# A nanobody against a bacterial Ig-like domain

A tyrosine near the C-terminus marks this site on a bacterial Ig-like domain-containing protein from Bacilli. It lies on a strand, in a surface that mixes acidic and hydrophobic residues. The binder is a 112-residue nanobody, numbered sequentially rather than by an antibody scheme. Every structure and outcome here comes from computation, not experiment.

Target sequence: MTVKESSISTTGLTVIFENNSDEQGVYSEDFLLEEEVEGNWYEVPTIVDEYGFAEPGYELPPSKTEEFTVDWESLYGNLDSGNYRIIKSMANVREPGDYDDYYLAAQFTIE

Starting nanobody: EVQLVESGGGLVQAGGSLRLSCVASGISARLLFGAWYRQPPGNERDWVATIGSGFIFYADSVKGRFTVSRDNAKNTLYLQMNSLEPEDTATYYCWDDYRQIWGQGTLVTVSS

This is the structural model for those sequences.
């Protein structure tokens, strides 16, 4: 997963997923933000106590590349200047109950 | 930083129902992949169910009887257990896969 550099803003960005495996990938709208402070990564605090999200699963077929636009303003507001990474979860699903999960990270900077 | 606390366990008769809760507390206490495991007395910890972003999977032994859900507004993962059997007797654990942390567990005892 990489960040589309031209898409970076204080409220969102677009990520690029590439499935280089032979397995079906699945992801959703969910994500986390982390900020780098003195060489360590810390979760960015949310600005809301309650929120809901739609949980549609998006497919990422083998050898496919997909773009996904993230708007975090309602969850995190406007990010301050700093070094960040976005975390998204991905599953490779072979059949129901037969899956592997992993996390994708992409770094970006807010000037 | 993030802690997981399970509740809702107890003694129930076979055929009964229980709803377990797992409350995540801390800064940004969101679960990307949340899971329930259980450890029957004298046995290993077994996977029960997973709820991720866009998918839910169940162990075959609980399909159709157990339902996992979450309430992101309350940072809470639920396990609704119906049609309980004595074989469901175990300590139930909540698991945060991204942070690699366990809850303390809540005991469920199903009597015949």

Each variant is built on, and compared with, the parent sequence, the best design up to that point. Mutations always refer to the binder. The starting nanobody cannot be placed on the target with confidence.

## The CDR1 and CDR3 loops

Tyr98→Lys + Arg99→Tyr appears, in the model, to compromise binding. The pair shifts an aromatic ring and a positive charge within CDR3, but neither sequence has a reliable pose, so contacts offer no explanation.

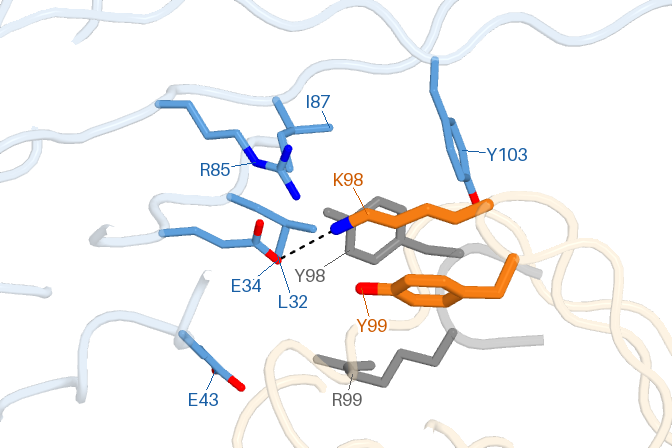
Tyr98→Lys + Arg99→Tyr near target Glu34, Glu43 and Tyr103, with old side chains gray, new ones orange and target residues blue. Throughout, dashed lines are the polar contacts of just the one model drawn; only those that persist from model to model count as bonds in the text.

Leu32→Pro + Asp97→Ala is predicted to destabilize the complex. Proline restricts the CDR1 backbone and alanine removes a CDR3 charge. The pose remains uncertain, and their effects cannot be separated.

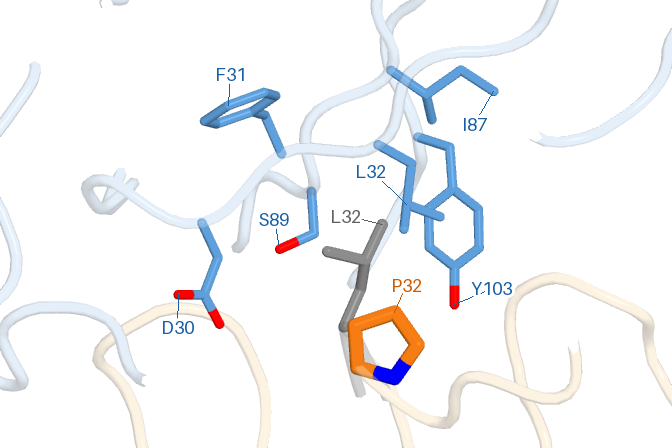
Leu32→Pro beside target Asp30, Phe31 and Leu32.

For Leu31→Gln + Tyr98→Val, the prediction is a loss of affinity. CDR1 becomes more polar and CDR3 gives up a ring, again with no dependable interface to inspect.

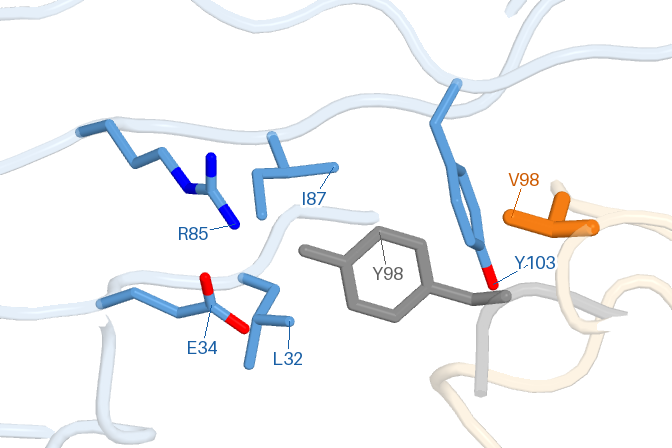
Tyr98→Val beside target Leu32, Glu34 and Ile87.

Against the parent sequence, Arg99→Lys computes as negative for binding. This CDR3 mutation keeps the charge but removes the guanidinium group. The nanobody still has no settled position, leaving the cause unknown.

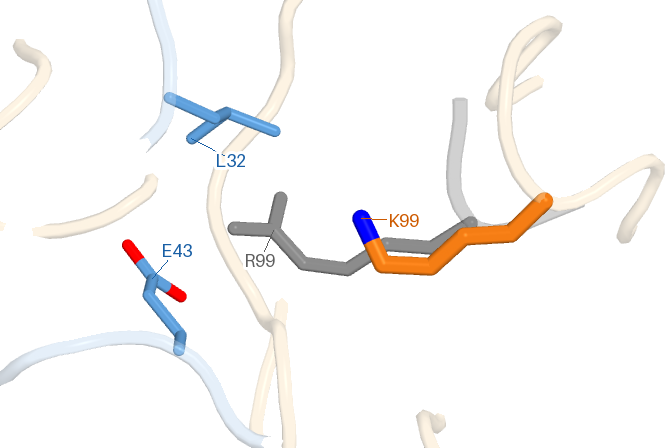
Arg99→Lys near target Leu32 and Glu43.

The next mutation is Phe33→Lys, and the predicted outcome is a large improvement. A confident pose emerges, in which this CDR1 lysine forms a salt bridge with target Asp101 and lies against target Tyr103. A positive charge plausibly suits the carboxylate better than a phenyl ring does. The variant becomes the parent sequence.

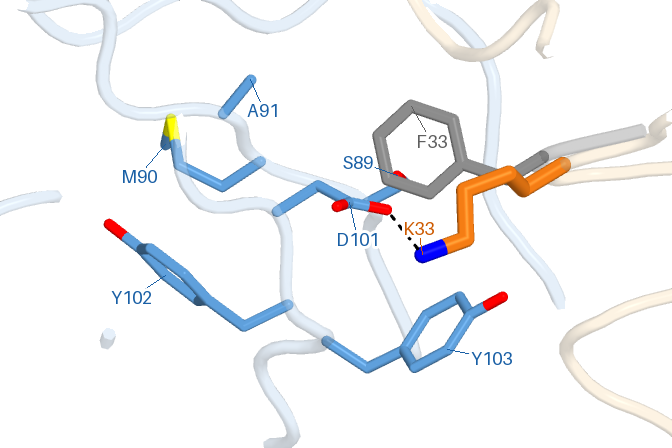
Phe33→Lys beside target Asp101 and Tyr103.

Arg30→Phe + Tyr98→Thr appears, by computation, to compromise binding severely. In the parent, binder Arg30 rests on target Leu32, Phe53 and Leu75 and hydrogen-bonds to target Tyr76 and the Phe31 backbone. Binder Tyr98 contacts target Leu32, Glu34, Ile87 and Tyr103. With both replaced the pose becomes unreliable, and either mutation could be responsible.

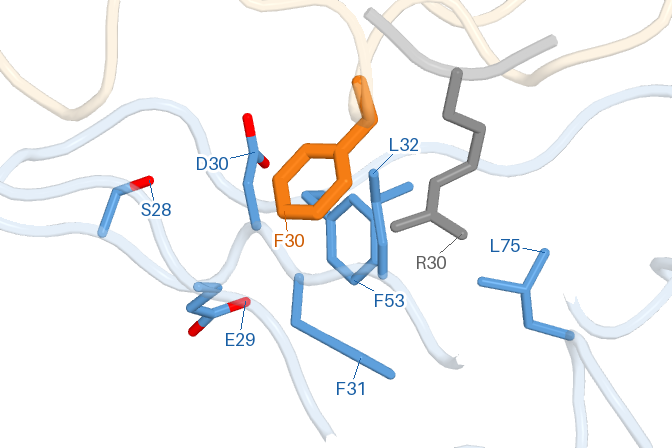
Arg30→Phe, overlaid on the parent's pose, near target Leu32, Phe53 and Leu75.

## CDR2 and the first half of CDR1

Arg30→Ile + Phe55→His is predicted to stabilize the complex. Binder Ile30 gives up the arginine's hydrogen bonds but keeps its hydrophobic partners, target Leu32, Phe53 and Leu75, which may suit a compact, uncharged side chain. In CDR2, Phe55 had touched target Ala91 and Asp101, whereas His55 finds no consistent partner. Binder Leu32 and Lys33 also shed some packing. Neither mutation is isolated, and both are carried forward.

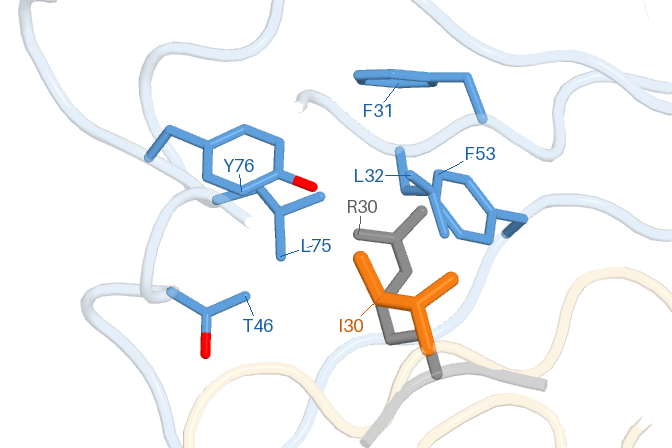
Arg30→Ile among target Leu32, Phe53 and Leu75.

For Ser53→Val + Phe57→Leu, the prediction is a gain of affinity. Binder Ser53 touched and hydrogen-bonded to target Ser89, whereas valine spreads across target Val26, Tyr27, Ser89 and Met90. Binder Leu57 only grazes target Tyr99, where the phenylalanine had packed, and His55 now settles against that ring. Broader nonpolar contact at position 53 is a plausible cause, though the two CDR2 mutations share the result. Both join the parent sequence.

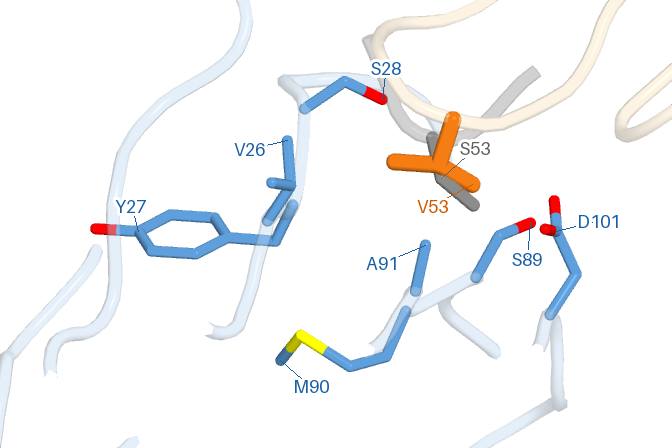
Ser53→Val beside target Val26, Tyr27, Ser89 and Met90.

Relative to that parent, Ser28→Arg + Leu31→Phe computes as strongly negative for binding. Binder Arg28 trades the serine's hydrogen bond to target Glu43 for a salt bridge with target Asp49, while position 31 only brushes the target either way. Binder Ile27 loses its backbone hydrogen bonds to target Thr46, and Ile30 leaves target Leu75. The new salt bridge seems not to repay this disturbance of CDR1.

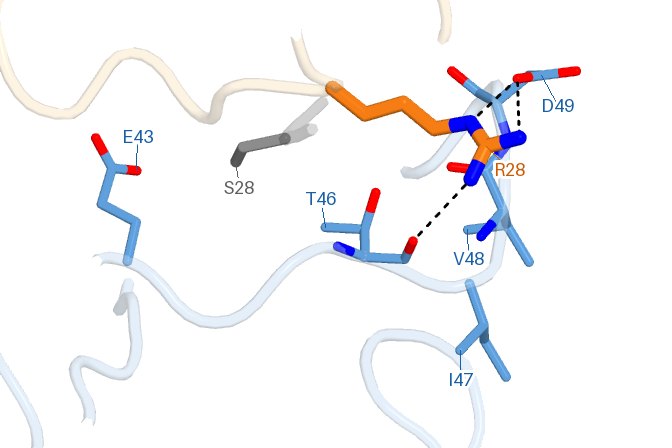
Ser28→Arg near target Glu43, Thr46 and Asp49.

## The strands around target Tyr103

With the mutation Tyr98→Met, predicted binding declines sharply. Methionine keeps the packing against target Leu32, Ile87 and Tyr103, but loses the hydrogen bond to target Glu34 and the one from its own backbone to target Tyr103. Neighboring binder Asp97 also stops packing on that tyrosine. Hydrophobic bulk alone seems insufficient here, where tyrosine supplies both a rigid ring and a hydroxyl.

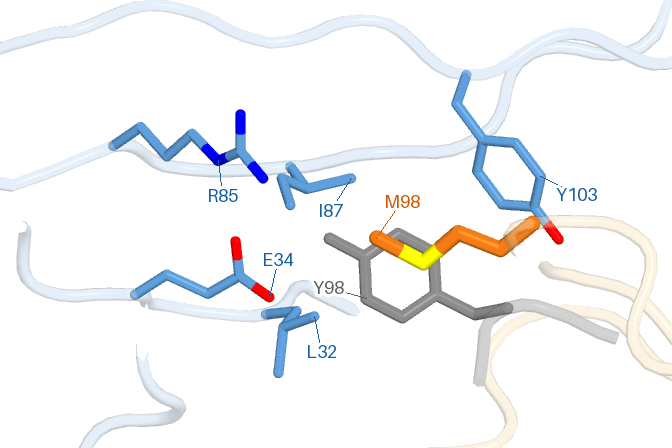
Tyr98→Met among target Leu32, Glu34, Ile87 and Tyr103.

Lys33→Arg appears to be neutral in the model. Arginine still lies against target Asp101 but exchanges the salt bridge for packing and a hydrogen bond with target Tyr103. Binder Ser28 loses its hydrogen bond to target Glu43. Gains and losses may cancel, suggesting that either long basic side chain serves. The parent keeps lysine.

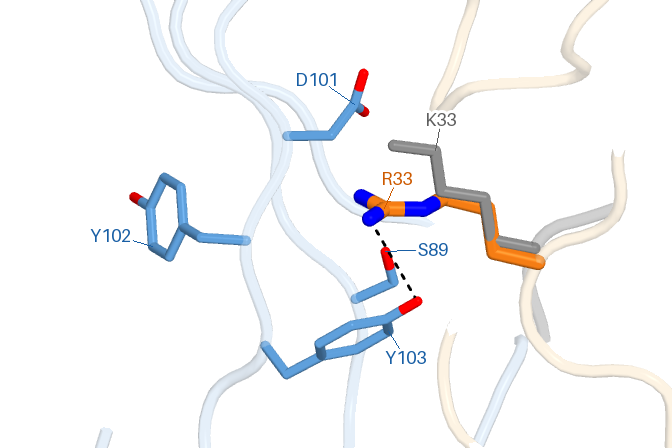
Lys33→Arg beside target Asp101 and Tyr103.

Asp97→Leu + Tyr98→Lys is predicted to destabilize the complex greatly. Both original residues pack against and hydrogen-bond to target Tyr103, and without them no trustworthy pose remains. Lysine might in principle pair with target Glu34, but nothing here indicates that it does.

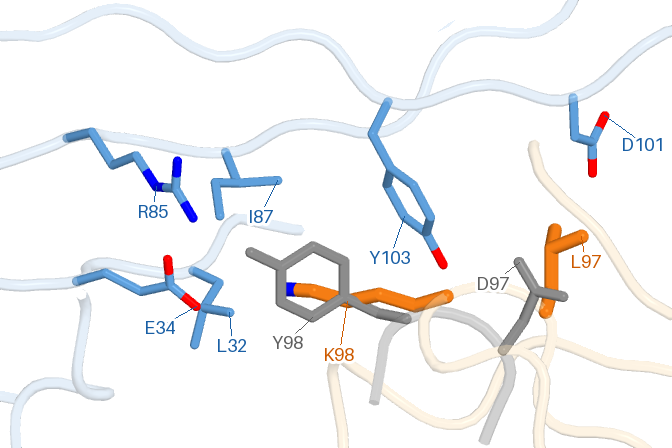
Asp97→Leu + Tyr98→Lys near target Glu34, Ile87 and Tyr103.

## The patches facing CDR1 and CDR2

For Ala29→Tyr + Val53→Phe, the prediction is a large loss of affinity. Binder Ala29 fits against target Asp49 and Glu50, with a backbone hydrogen bond to target Thr46; tyrosine holds no lasting contact. The new binder Phe53 leaves the valine's patch for target Asp30 and Phe53, and framework Arg70 loses its salt bridge to target Asp30. One or both rings may be too large for their places.

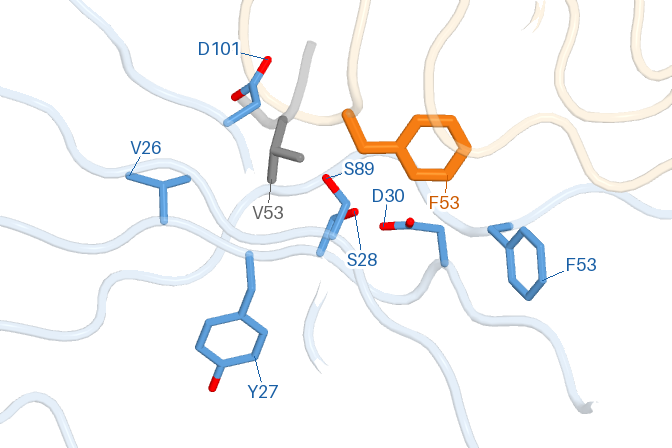
Val53→Phe near target Tyr27, Asp30, Phe53 and Ser89.

Compared with the parent, Ile30→Arg + Lys33→Phe computes as negative for binding. Binder Arg30 gains a salt bridge with target Asp30 but lacks the isoleucine's contact with target Phe53. Binder Phe33 packs against target Asp101 and Tyr103 without a charge to pair. The decline fits the earlier benefit of Lys33, although either reversion could contribute.

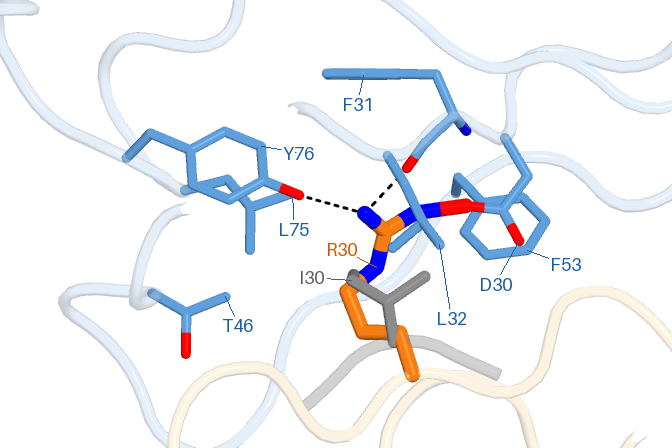
Ile30→Arg near target Asp30, Leu32, Phe53 and Leu75.

The binder next receives Ile30→Arg + Val53→Ser, and predicted binding declines. Arginine keeps all three hydrophobic partners and hydrogen-bonds to the backbone of target Phe31. Serine regains its hydrogen bond to target Ser89 but loses target Val26 and Met90. The added polar contacts apparently do not make up for replacing the branched hydrophobic pair.

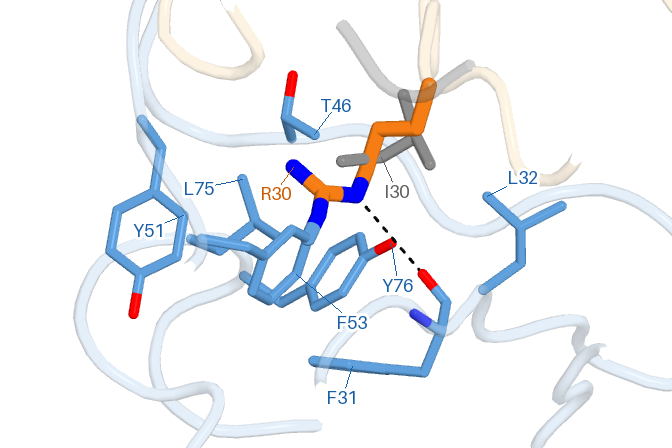
Ile30→Arg among target Phe31, Leu32, Phe53 and Leu75.

## CDR3 and target Glu34 and Glu43

Tyr98→Ser appears, in the model, to compromise binding severely. The tyrosine's contacts give way to an uncertain pose. Serine retains a hydroxyl but is probably too short to reach target Glu34 or cover target Leu32 and Ile87. Together with the methionine variant, this suggests that the position needs both packing and polar reach.

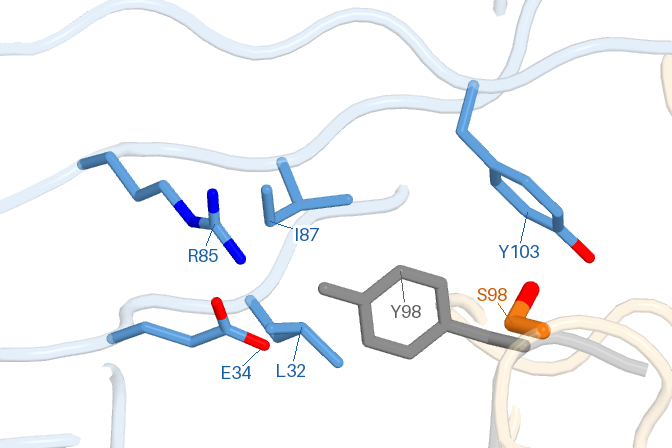
Tyr98→Ser, overlaid on the parent's pose, near target Leu32, Glu34 and Ile87.

Arg99→Glu is predicted to destabilize the complex greatly. The arginine's salt bridge to target Glu43 disappears, and glutamate finds no stable partner. Binder Ser28 also loses its hydrogen bond to target Glu43, and Asp97 its packing on target Tyr103. Repulsion between carboxylates is a likely cause. Charge may not be the whole story, since lysine also fared worse in the starting sequence.

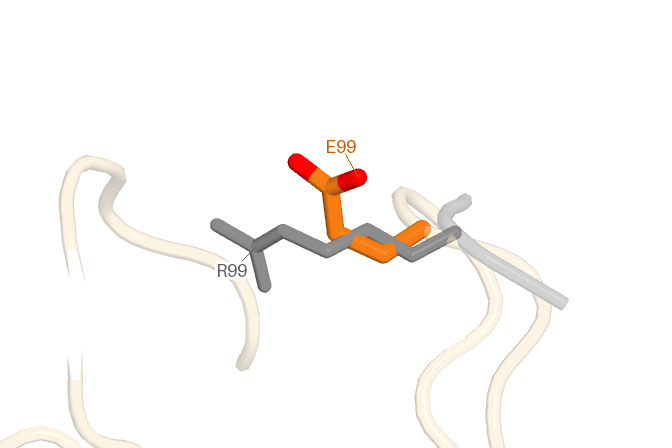
Arg99→Glu, with the parent overlaid on the variant's pose and no target residue near enough to draw.

## The assembled interface

The best design carries Arg30→Ile + Lys in place of Phe33 in CDR1, and Ser53→Val + Phe55→His + Phe57→Leu in CDR2. It has a confident pose and is predicted to bind far better than the starting nanobody.

Final nanobody: EVQLVESGGGLVQAGGSLRLSCVASGISAILLKGAWYRQPPGNERDWVATIGVGHILYADSVKGRFTVSRDNAKNTLYLQMNSLEPEDTATYYCWDDYRQIWGQGTLVTVSS

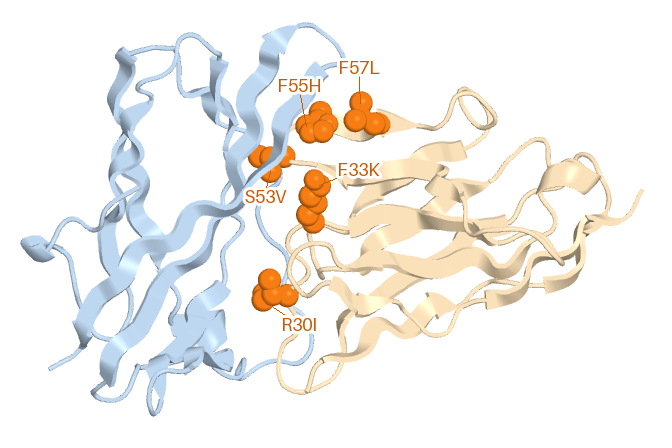
The final complex, with the target pale blue, the binder pale orange and side chains that differ from the start as orange spheres.

The predictions favor a binder that meets this target's carboxylates with well-placed basic residues and covers the hydrophobic patches between them. The clearest single-mutation evidence supports lysine or arginine at binder position 33, facing target Asp101; Tyr98, bridging target Leu32, Glu34, Ile87 and Tyr103; and Arg99, paired with target Glu43.

Paired mutations give less direct support to branched aliphatic side chains: Ile30 against target Leu32, Phe53 and Leu75, and Val53 against target Val26, Tyr27, Ser89 and Met90. They also favor small residues at binder positions 28 and 29, where CDR1 runs along target Thr46. Binder Leu32, His55 and Asp97 complete the modelled interface, along with framework Arg70, Asn72, Lys74 and Asn75, though none is varied alone.

The predictions argue against replacing Tyr98, putting an acid at position 99 or restoring phenylalanine at 33, and more tentatively against bulky residues at 28, 29 and 53. A new salt bridge is not expected to help when it comes at the cost of established packing and backbone hydrogen bonds.